A binder for this putative archaeal metalloprotease has to deal with a mixed surface, where aliphatic and aromatic side chains lie among charged groups and loop backbone. Covering the greasy parts can pay, but any polar group buried along the way needs a partner to replace its water. The binder here was a nanobody, numbered sequentially along its chain. All structures and all gains or losses in binding came from computation, and none was measured.

Target sequence, possibly a single domain: MAGTQAKETGGEEGTLKITREAADFILTAAKNTYPAEFAGLLRKNAKGEVAEILVIPQTVYGEDFSSINFYNVPYTSRHSGSVHSHPTRNARPSRADLEFFRVTGKEHVISGYPYTPDAMRAYDSMGKPLLIKIV

Starting nanobody: QVQLQESGGGLVQPGGSLRLSCAASGSTSSIIIMGWYRQVPGKERELVATIMNNGYENFADSARGRFTISRGNAKNTVYLQMNNLKPEDTAVYYCWSLRLRRSLEDTWGQGTQVTVSS

In silico complex, binder last:
Amino acid sequence: MAGTQAKETGGEEGTLKITREAADFILTAAKNTYPAEFAGLLRKNAKGEVAEILVIPQTVYGEDFSSINFYNVPYTSRHSGSVHSHPTRNARPSRADLEFFRVTGKEHVISGYPYTPDAMRAYDSMGKPLLIKIV
Amino acid sequence: QVQLQESGGGLVQPGGSLRLSCAASGSTSSIIIMGWYRQVPGKERELVATIMNNGYENFADSARGRFTISRGNAKNTVYLQMNNLKPEDTAVYYCWSLRLRRSLEDTWGQGTQVTVSS
């Protein structure tokens, strides 16, 4: 009887572990894109900690969907979830955010304004809160 | 700002195949994910398959192995190829897109009926 989350996380259940370096990157990216949202994909290191962020480019002047800048990223690369920022203090997922979660992985981070560590929130793919721990 | 037009639904016998198409128009340069959901009356809408602008594909367990998702040569078009269809696949299929402009925002198509019946 395979657990729904146990194979994917490899660590403490209900806790998203993130390296200090990855957390600092998220906070900086959120500040640099404000008031627009940034988004990215999360990748874990061998210890099961979120350690890399693959940034999804902001589309400012239109390329077609198929011509976006991901050709240099192996599309067979696995990612464990997503991250994005909110321009407000509300770090709860919207309906569109929940759909983003469902299609990008098992664990997700929202960085709310003013983009400090205590304003980051983590969620599972259904939008249920997870604990977040910077390691 | 994004409009989605589905086509390709219809009636098919068990074991048959259908190919759904979805063409996006409007502010399509900001779309980062397109895909398909389905809804059986009385149930919640459920994911079928998505494709990201980096080529990453995601499938629900019920679709994995029988359905494929692809982008067409025409810009901003995605296809859902459904093979070995079963009565349980009967649903309204909705195209869905997610864009990242100022915020993450999704758009839904009007839906196309797929009916698998003998």
């Amino acid at each position: 009887m395979a657990g729904t989350q146990a194979k994917e996380t490899g660590g403490e259940e209900g806790t998203l572990k993130i390296t200090r370096e990855a957390a600092d990157f998220i906070l900086t990216a959120a500040k640099n894109t404000y008031p627009a949202e940034f988004a990215g994909l999360l990748r874990k290191n061998a210890k099961g900690e979120v350690a890399e962020i693959l940034v999804i480019p902001q589309t400012v002047y239109g390329e077609d969907f198929s011509s976006i800048n991901f050709y240099n990223v192996p599309y067979t690369s696995r990612h464990s979830g997503s991250v994005h920022s909110h321009p407000t203090r509300n770090a709860r997922p919207s309906r569109a955010d929940l759909e983003f979660f469902r299609v990008t992985g098992k664990e997700h981070v929202i960085s709310g304004y003013p983009y400090t560590p205590d304003a980051m929130r983590a969620y599972d793919s259904m939008g249920k809160p997870l604990l977040i721990k910077i390691v | 700002q994004v409009q989605l037009q589905e086509s390709g639904g219809g009636l098919v016998q068990p074991g048959g195949s259908l190919r759904l198409s979805c063409a996006a128009s409007g502010s399509t340069s900001s779309i980062i994910i397109m895909g398909w959901y389905r809804q059986v009356p009385g149930k919640e809408r459920e994911l079928v398959a998505t494709i990201m602008n980096n080529g990453y594909e995601n499938f629900a367990d019920s679709a994995r192995g029988r359905f494929t998702i692809s982008r067409g040569n025409a810009k901003n078009t995605v296809y859902l190829q459904m093979n070995n269809l079963k009565p349980e696949d009967t649903a309204v299929y909705y195209c869905w897109s997610l864009r990242l402009r100022r915020s993450l925002e999704d758009t839904w198509g009007q839906g196309t009926q797929v009916t698998v019946s003998s």

In the starting model, CDR1 lay against the target's Ile56 and Phe65, and CDR2 against its Leu41, Phe65, Phe70 and His79. CDR3 ran from the target's Glu37 loop to the helix bearing Ala96, Glu99, Phe100 and Val103. Each trial was made on the working design, the best so far, and compared with it. Swaps always refer to the nanobody.

Trial 1 combined Asn58Pro in CDR2 with Leu100Phe in CDR3, and predicted affinity fell. Position 58 only grazed the target's Val103 with either side chain. Leu100 had rested on the target's Ala39, and the phenylalanine reached Glu37, Phe38 and Gln58 as well. The wider contact did not make the pair worth keeping, and the contacts left the loss unexplained.

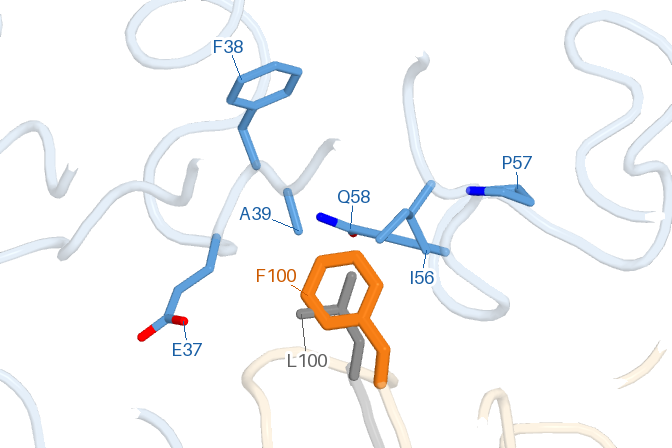
Leu100Phe near target Glu37, Phe38, Ala39 and Gln58, with the old side chain gray, the new one orange and target residues blue. The close-ups each come from a single predicted structure, whose polar contacts are dashed; the text goes by what most predictions agree on, which may be fewer bonds.

In trial 2, Asn53Lys in CDR2 and Leu100His were predicted to diminish binding greatly. No reliable binding arrangement emerged. Asn53 had sat against the target's Phe65, Ile68 and Phe70, plausibly a poor setting for a charge, while histidine brought polarity to the contact with Ala39. Either could have been responsible.

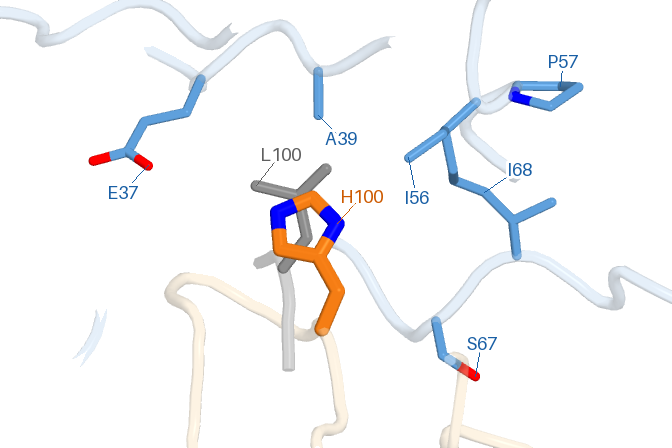
Leu100His with target Glu37, Ala39, Ile56 and Pro57.

Trial 3 made Ile51Met in CDR2 plus Leu98Ala and Arg102Lys in CDR3, and computed binding went down sharply. Again the complex could not be placed with confidence. Ile51 had only brushed the target's Phe65, and Arg102 had bonded to its Glu37 through the backbone, which lysine could also do. That made shortening Leu98, which had leaned on the target's Phe100, a reasonable but unproven suspect.

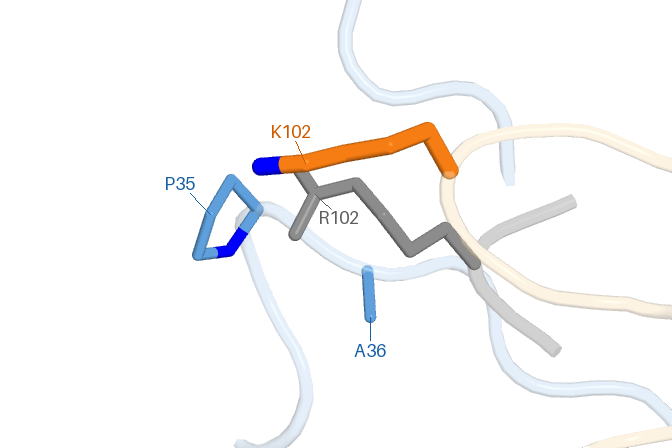
Arg102Lys beside target Pro35 and Ala36.

Trial 4 brought Thr28Met in CDR1 together with Leu98Met and Ser103Arg in CDR3, a set computed to be favorable. Met28 had no consistent contact. Met98 stayed on the target's Phe100, Arg103 stayed on its Glu37, and the nanobody's Asn53 picked up the target's Tyr71. Flexible methionine may have fitted the aromatic ring better, and arginine may have suited the nearby acid, although no salt bridge appeared. All three swaps entered the working design.

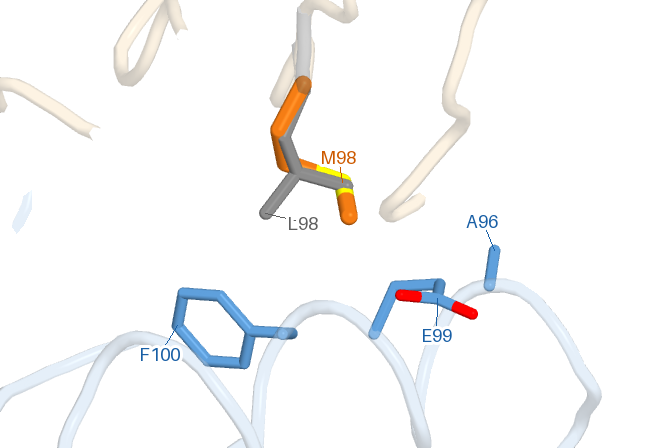
Leu98Met against target Ala96, Glu99 and Phe100.

With Met52Leu in CDR2 and Arg103Gly, trial 5 was inferior by the score. Leu52 kept methionine's contact with the target's Leu41 and added Ile56. Gly103 traded side-chain packing on the target's Glu37 for a backbone hydrogen bond, while the nanobody shifted and its Arg102 lost its own bond to that residue. Glycine may have loosened the loop, but its effect could not be separated from the leucine's.

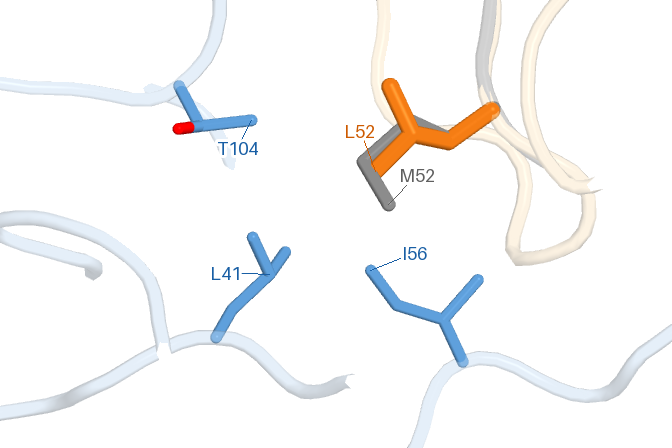
Met52Leu near target Leu41, Ile56 and Thr104, with the old binder laid onto the new pose.

For trial 6, Tyr56Leu in CDR2 and Met98Lys, predicted affinity fell steeply. The model gave no dependable complex. The swaps removed an aromatic ring from the target's His79 and put a charge where methionine had met its Phe100, both plausible costs.

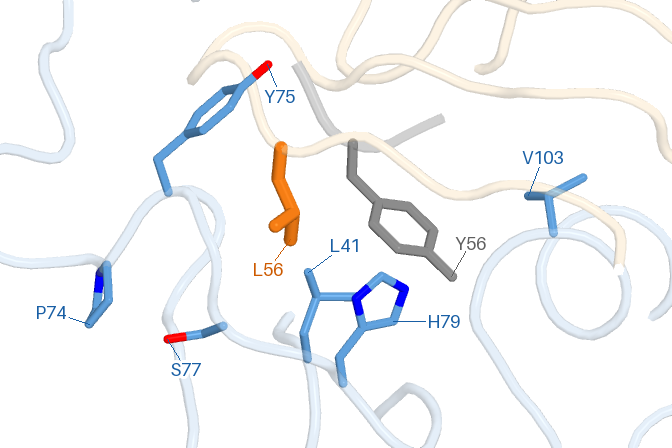
Tyr56Leu among target Leu41, Pro74, Tyr75 and His79.

Trial 7 paired Asn54Ile and Phe59Trp, both in CDR2, and computed binding went up. Asn54 had by then been only skimming the target's Leu41, whereas isoleucine settled on its Leu54 and Pro57, a sensible match of nonpolar surfaces. The nanobody's Asn53 also gained a hydrogen bond to the backbone of the target's Pro57, though framework residues Tyr37 and Leu47 lost some packing. Position 59 had no lasting contact before or after, so isoleucine was the likelier contributor. Both swaps were carried forward.

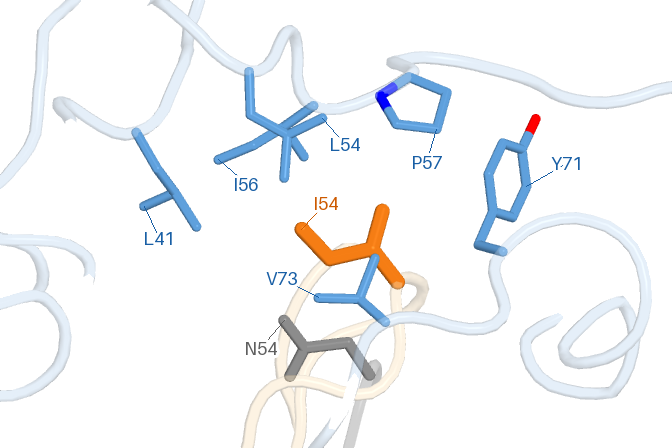
Asn54Ile with target Leu41, Leu54, Ile56 and Pro57.

The swaps of trial 8, Asn58Leu, Met98Leu and Arg103Gly, were computed to be unfavorable. Leu58 touched the target's Val103 just as asparagine had. Leu98 held the target's Phe100 but lacked methionine's reach to Glu99. With Gly103, the backbone bonds to the target's Glu37 moved from nanobody positions 102 and 104 to 101 and 103, again suggesting that glycine changed how the loop sat.

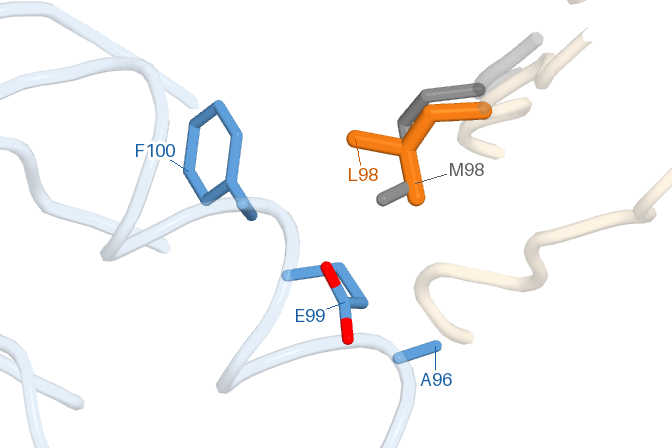
Met98Leu beside target Ala96, Glu99 and Phe100.

Trial 9 altered CDR3 with Arg101Ile, Arg103His and Leu104Ile, and was predicted to diminish binding. Ile101 made a backbone bond to the target's Glu37 while the nanobody's Arg102 lost one, and His103 scarcely reached that glutamate. Ile104 kept leucine's contacts and added the target's Ala96, but the nanobody's Trp96 came off the target's Val103. Removing two positive charges near an acid may have mattered.

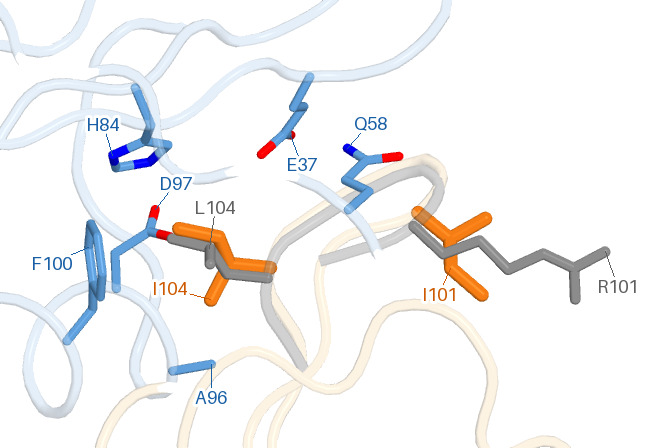
Leu104Ile and Arg101Ile with target Glu37, Gln58, His84, Ala96 and Phe100.

In trial 10, Leu100Phe and Arg102Lys lowered predicted affinity. By now Leu100 already covered the target's Glu37, Phe38, Ala39 and Gln58, so the ring added no partners there, and the backbone bond from position 100 to Gln58 disappeared. Lys102 preserved its backbone bond to the target's Glu37, but the nanobody's Leu104 did not. The bulkier ring may have disturbed the loop's fit.

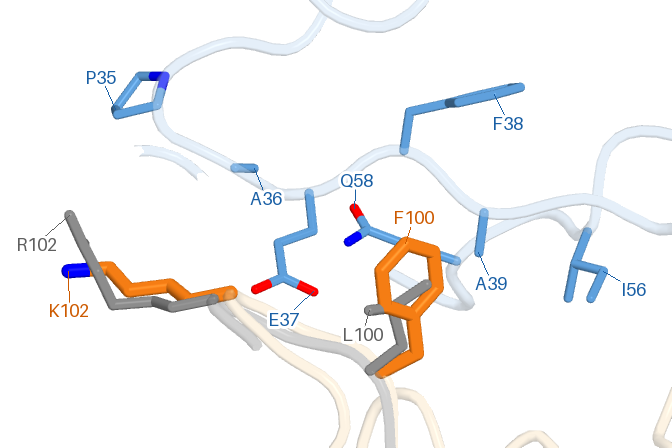
Leu100Phe and Arg102Lys along target Pro35, Ala36, Glu37, Phe38, Ala39 and Gln58.

Trial 11, Asn53Glu with Arg102Ser, came out inferior by the score. Asn53 had touched the target's Phe65 and bonded to the backbone of its Pro57. Glutamate did neither, which fits a carboxylate's inability to donate a hydrogen bond to a carbonyl. Ser102 lost the backbone pairing with the target's Glu37, and the whole nanobody moved.

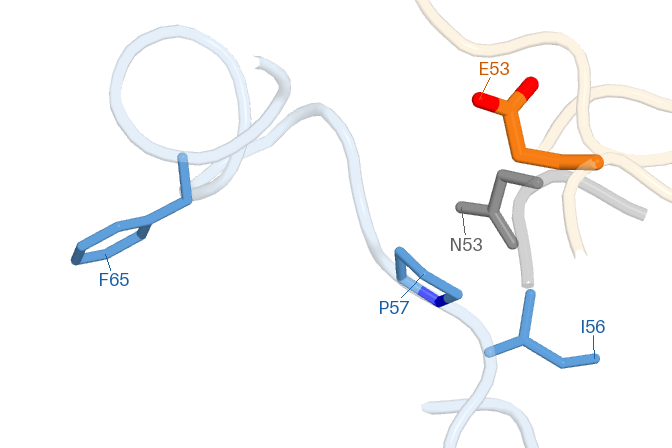
Asn53Glu near target Ile56, Pro57 and Phe65.

Trial 12 joined Met52Leu to Glu57Pro in CDR2 and was predicted to boost binding. Glu57 had simply rested on the target's Tyr75, whereas proline packed on its Phe70 and paired with Tyr75 backbone to backbone. As the nanobody repositioned, Leu52 exchanged the target's Leu41 for Tyr75 while keeping Ile56, and the nanobody's Thr50 gained a hydrogen bond to the same tyrosine. A few contacts elsewhere were given up. Proline may have held the backbone in a suitable shape, and Leu52, earlier part of a losing pair, may have depended on that setting. Both joined the working design.

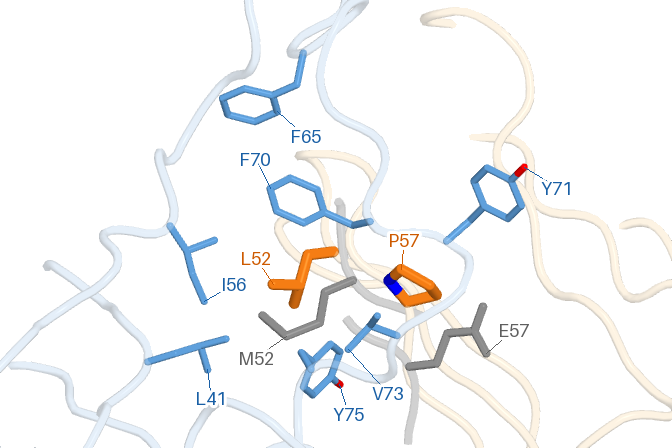
Met52Leu and Glu57Pro with target Leu41, Ile56, Phe70 and Tyr75.

In trial 13, Pro57Ile and Met98Leu sent computed binding far down. Ile57 made only glancing contact with the target's Tyr75, losing both the backbone bond and the packing on Phe70. The nanobody shifted, and its Thr50 and Leu52 also left Tyr75. Leu98 kept the target's Phe100 but dropped Ala96. Being nonpolar was apparently not enough at position 57, though the leucine may have shared the blame.

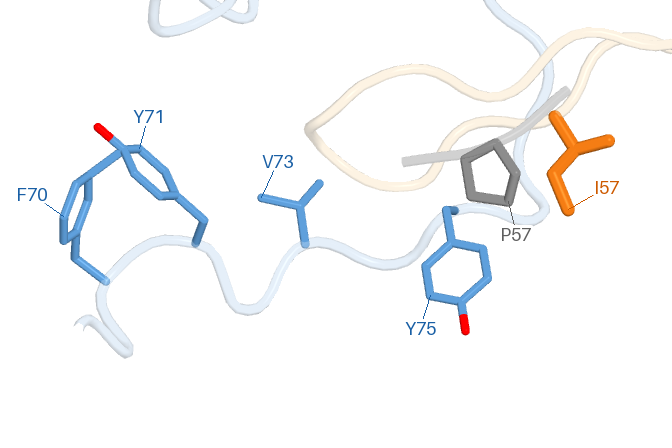
Pro57Ile near target Phe70, Tyr71, Val73 and Tyr75.

Trial 14 introduced Ile33Phe in CDR1 and Asn53Trp, which were computed to be strongly unfavorable. Phe33 packed on the target's Phe100, Val103 and Thr104, more than isoleucine had managed. Trp53, however, found no stable partner, forfeiting the target's Val60 and the bond to its Pro57. The added bulk probably displaced CDR2, since the nanobody moved and its Thr50 and Leu52 lost the target's Tyr75.

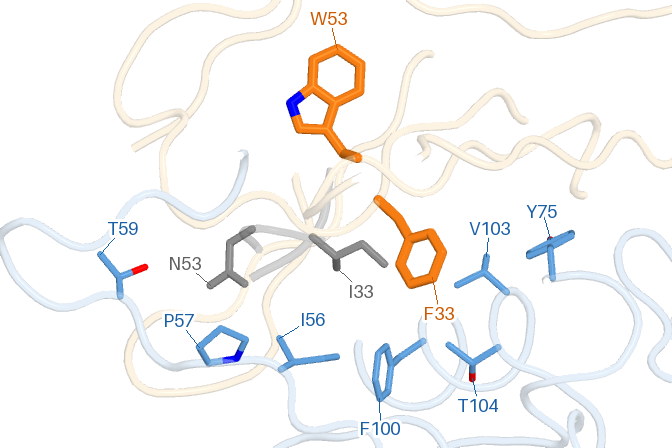
Ile33Phe and Asn53Trp with target Pro57, Tyr75, Phe100, Val103 and Thr104.

With Leu52Met and Pro57Arg in trial 15, predicted affinity fell. Met52 went back to the target's Leu41 in place of Tyr75. Arg57 merely grazed the target's Tyr71, Asn72 and Tyr75, without proline's backbone bond, and the nanobody's Tyr56 lost the target's Phe70 and its hydrogen bond to His79. This again suggested that proline helped organize its neighbors.

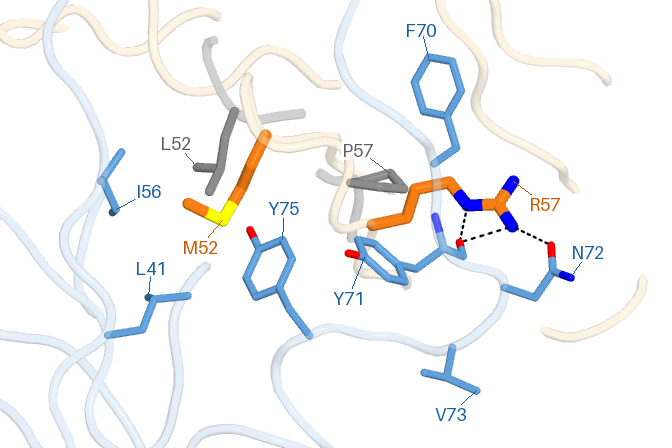
Pro57Arg and Leu52Met with target Leu41, Ile56, Phe70, Tyr71, Asn72 and Tyr75.

Trial 16 made Thr50Ser in CDR2 and Asp106His in CDR3, and was far inferior by the score. Serine kept a hydroxyl but lost the hydrogen bond to the target's Tyr75 and most contact with its Val103, so threonine's methyl group may have both packed and oriented the side chain. His106 lay on the target's Ala96 in place of aspartate's salt bridge to Arg95. Two polar links went at once, and their separate costs remained unknown.

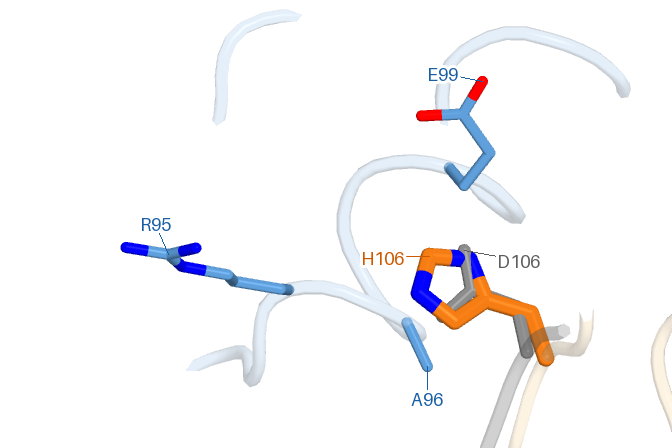
Asp106His beside target Arg95, Ala96 and Glu99.

The best design overall was the one from trial 12, carrying Thr28Met, Met52Leu, Asn54Ile, Glu57Pro, Phe59Trp, Leu98Met and Ser103Arg. Its predicted binding was far better than the start's, and its interface was modelled with confidence.

Final nanobody: QVQLQESGGGLVQPGGSLRLSCAASGSMSSIIIMGWYRQVPGKERELVATILNIGYPNWADSARGRFTISRGNAKNTVYLQMNNLKPEDTAVYYCWSMRLRRRLEDTWGQGTQVTVSS

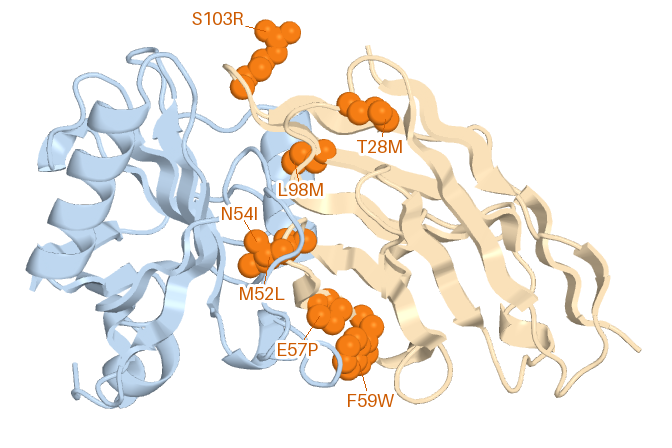
The whole final complex, with the target pale blue, the binder pale orange and side chains that differ from the start as orange spheres.

The predictions favored a CDR2 fitted closely around the target's Tyr75, using Thr50 for a hydrogen bond, Leu52 for packing and Pro57 for backbone pairing. Nearby they favored a small amide at nanobody position 53 for the backbone of the target's Pro57, an aliphatic side chain at 54 for its Pro57 and Phe65, and tyrosine at 56 for its Phe70 and His79. The nanobody's Asn58 bonded to the target's Thr76, and its Trp59 ended up on the target's Val73 and Pro74.

On the target's helix, the models favored nonpolar cover for Phe100 and Val103 from the nanobody's Leu47, Trp96, Met98 and Leu104, with its Tyr37 bonding to Glu99 and its Asp106 pairing with Arg95. Along the target's Glu37 loop, they favored leucine at nanobody position 100, intact backbone bonding and the CDR3 arginines left in place. Since swaps were always tried in groups, the warnings are inferences: avoid charge or bulk at 53, a tiny or charged residue at 98, a ring at 100, glycine at 103, and giving up the proline at 57.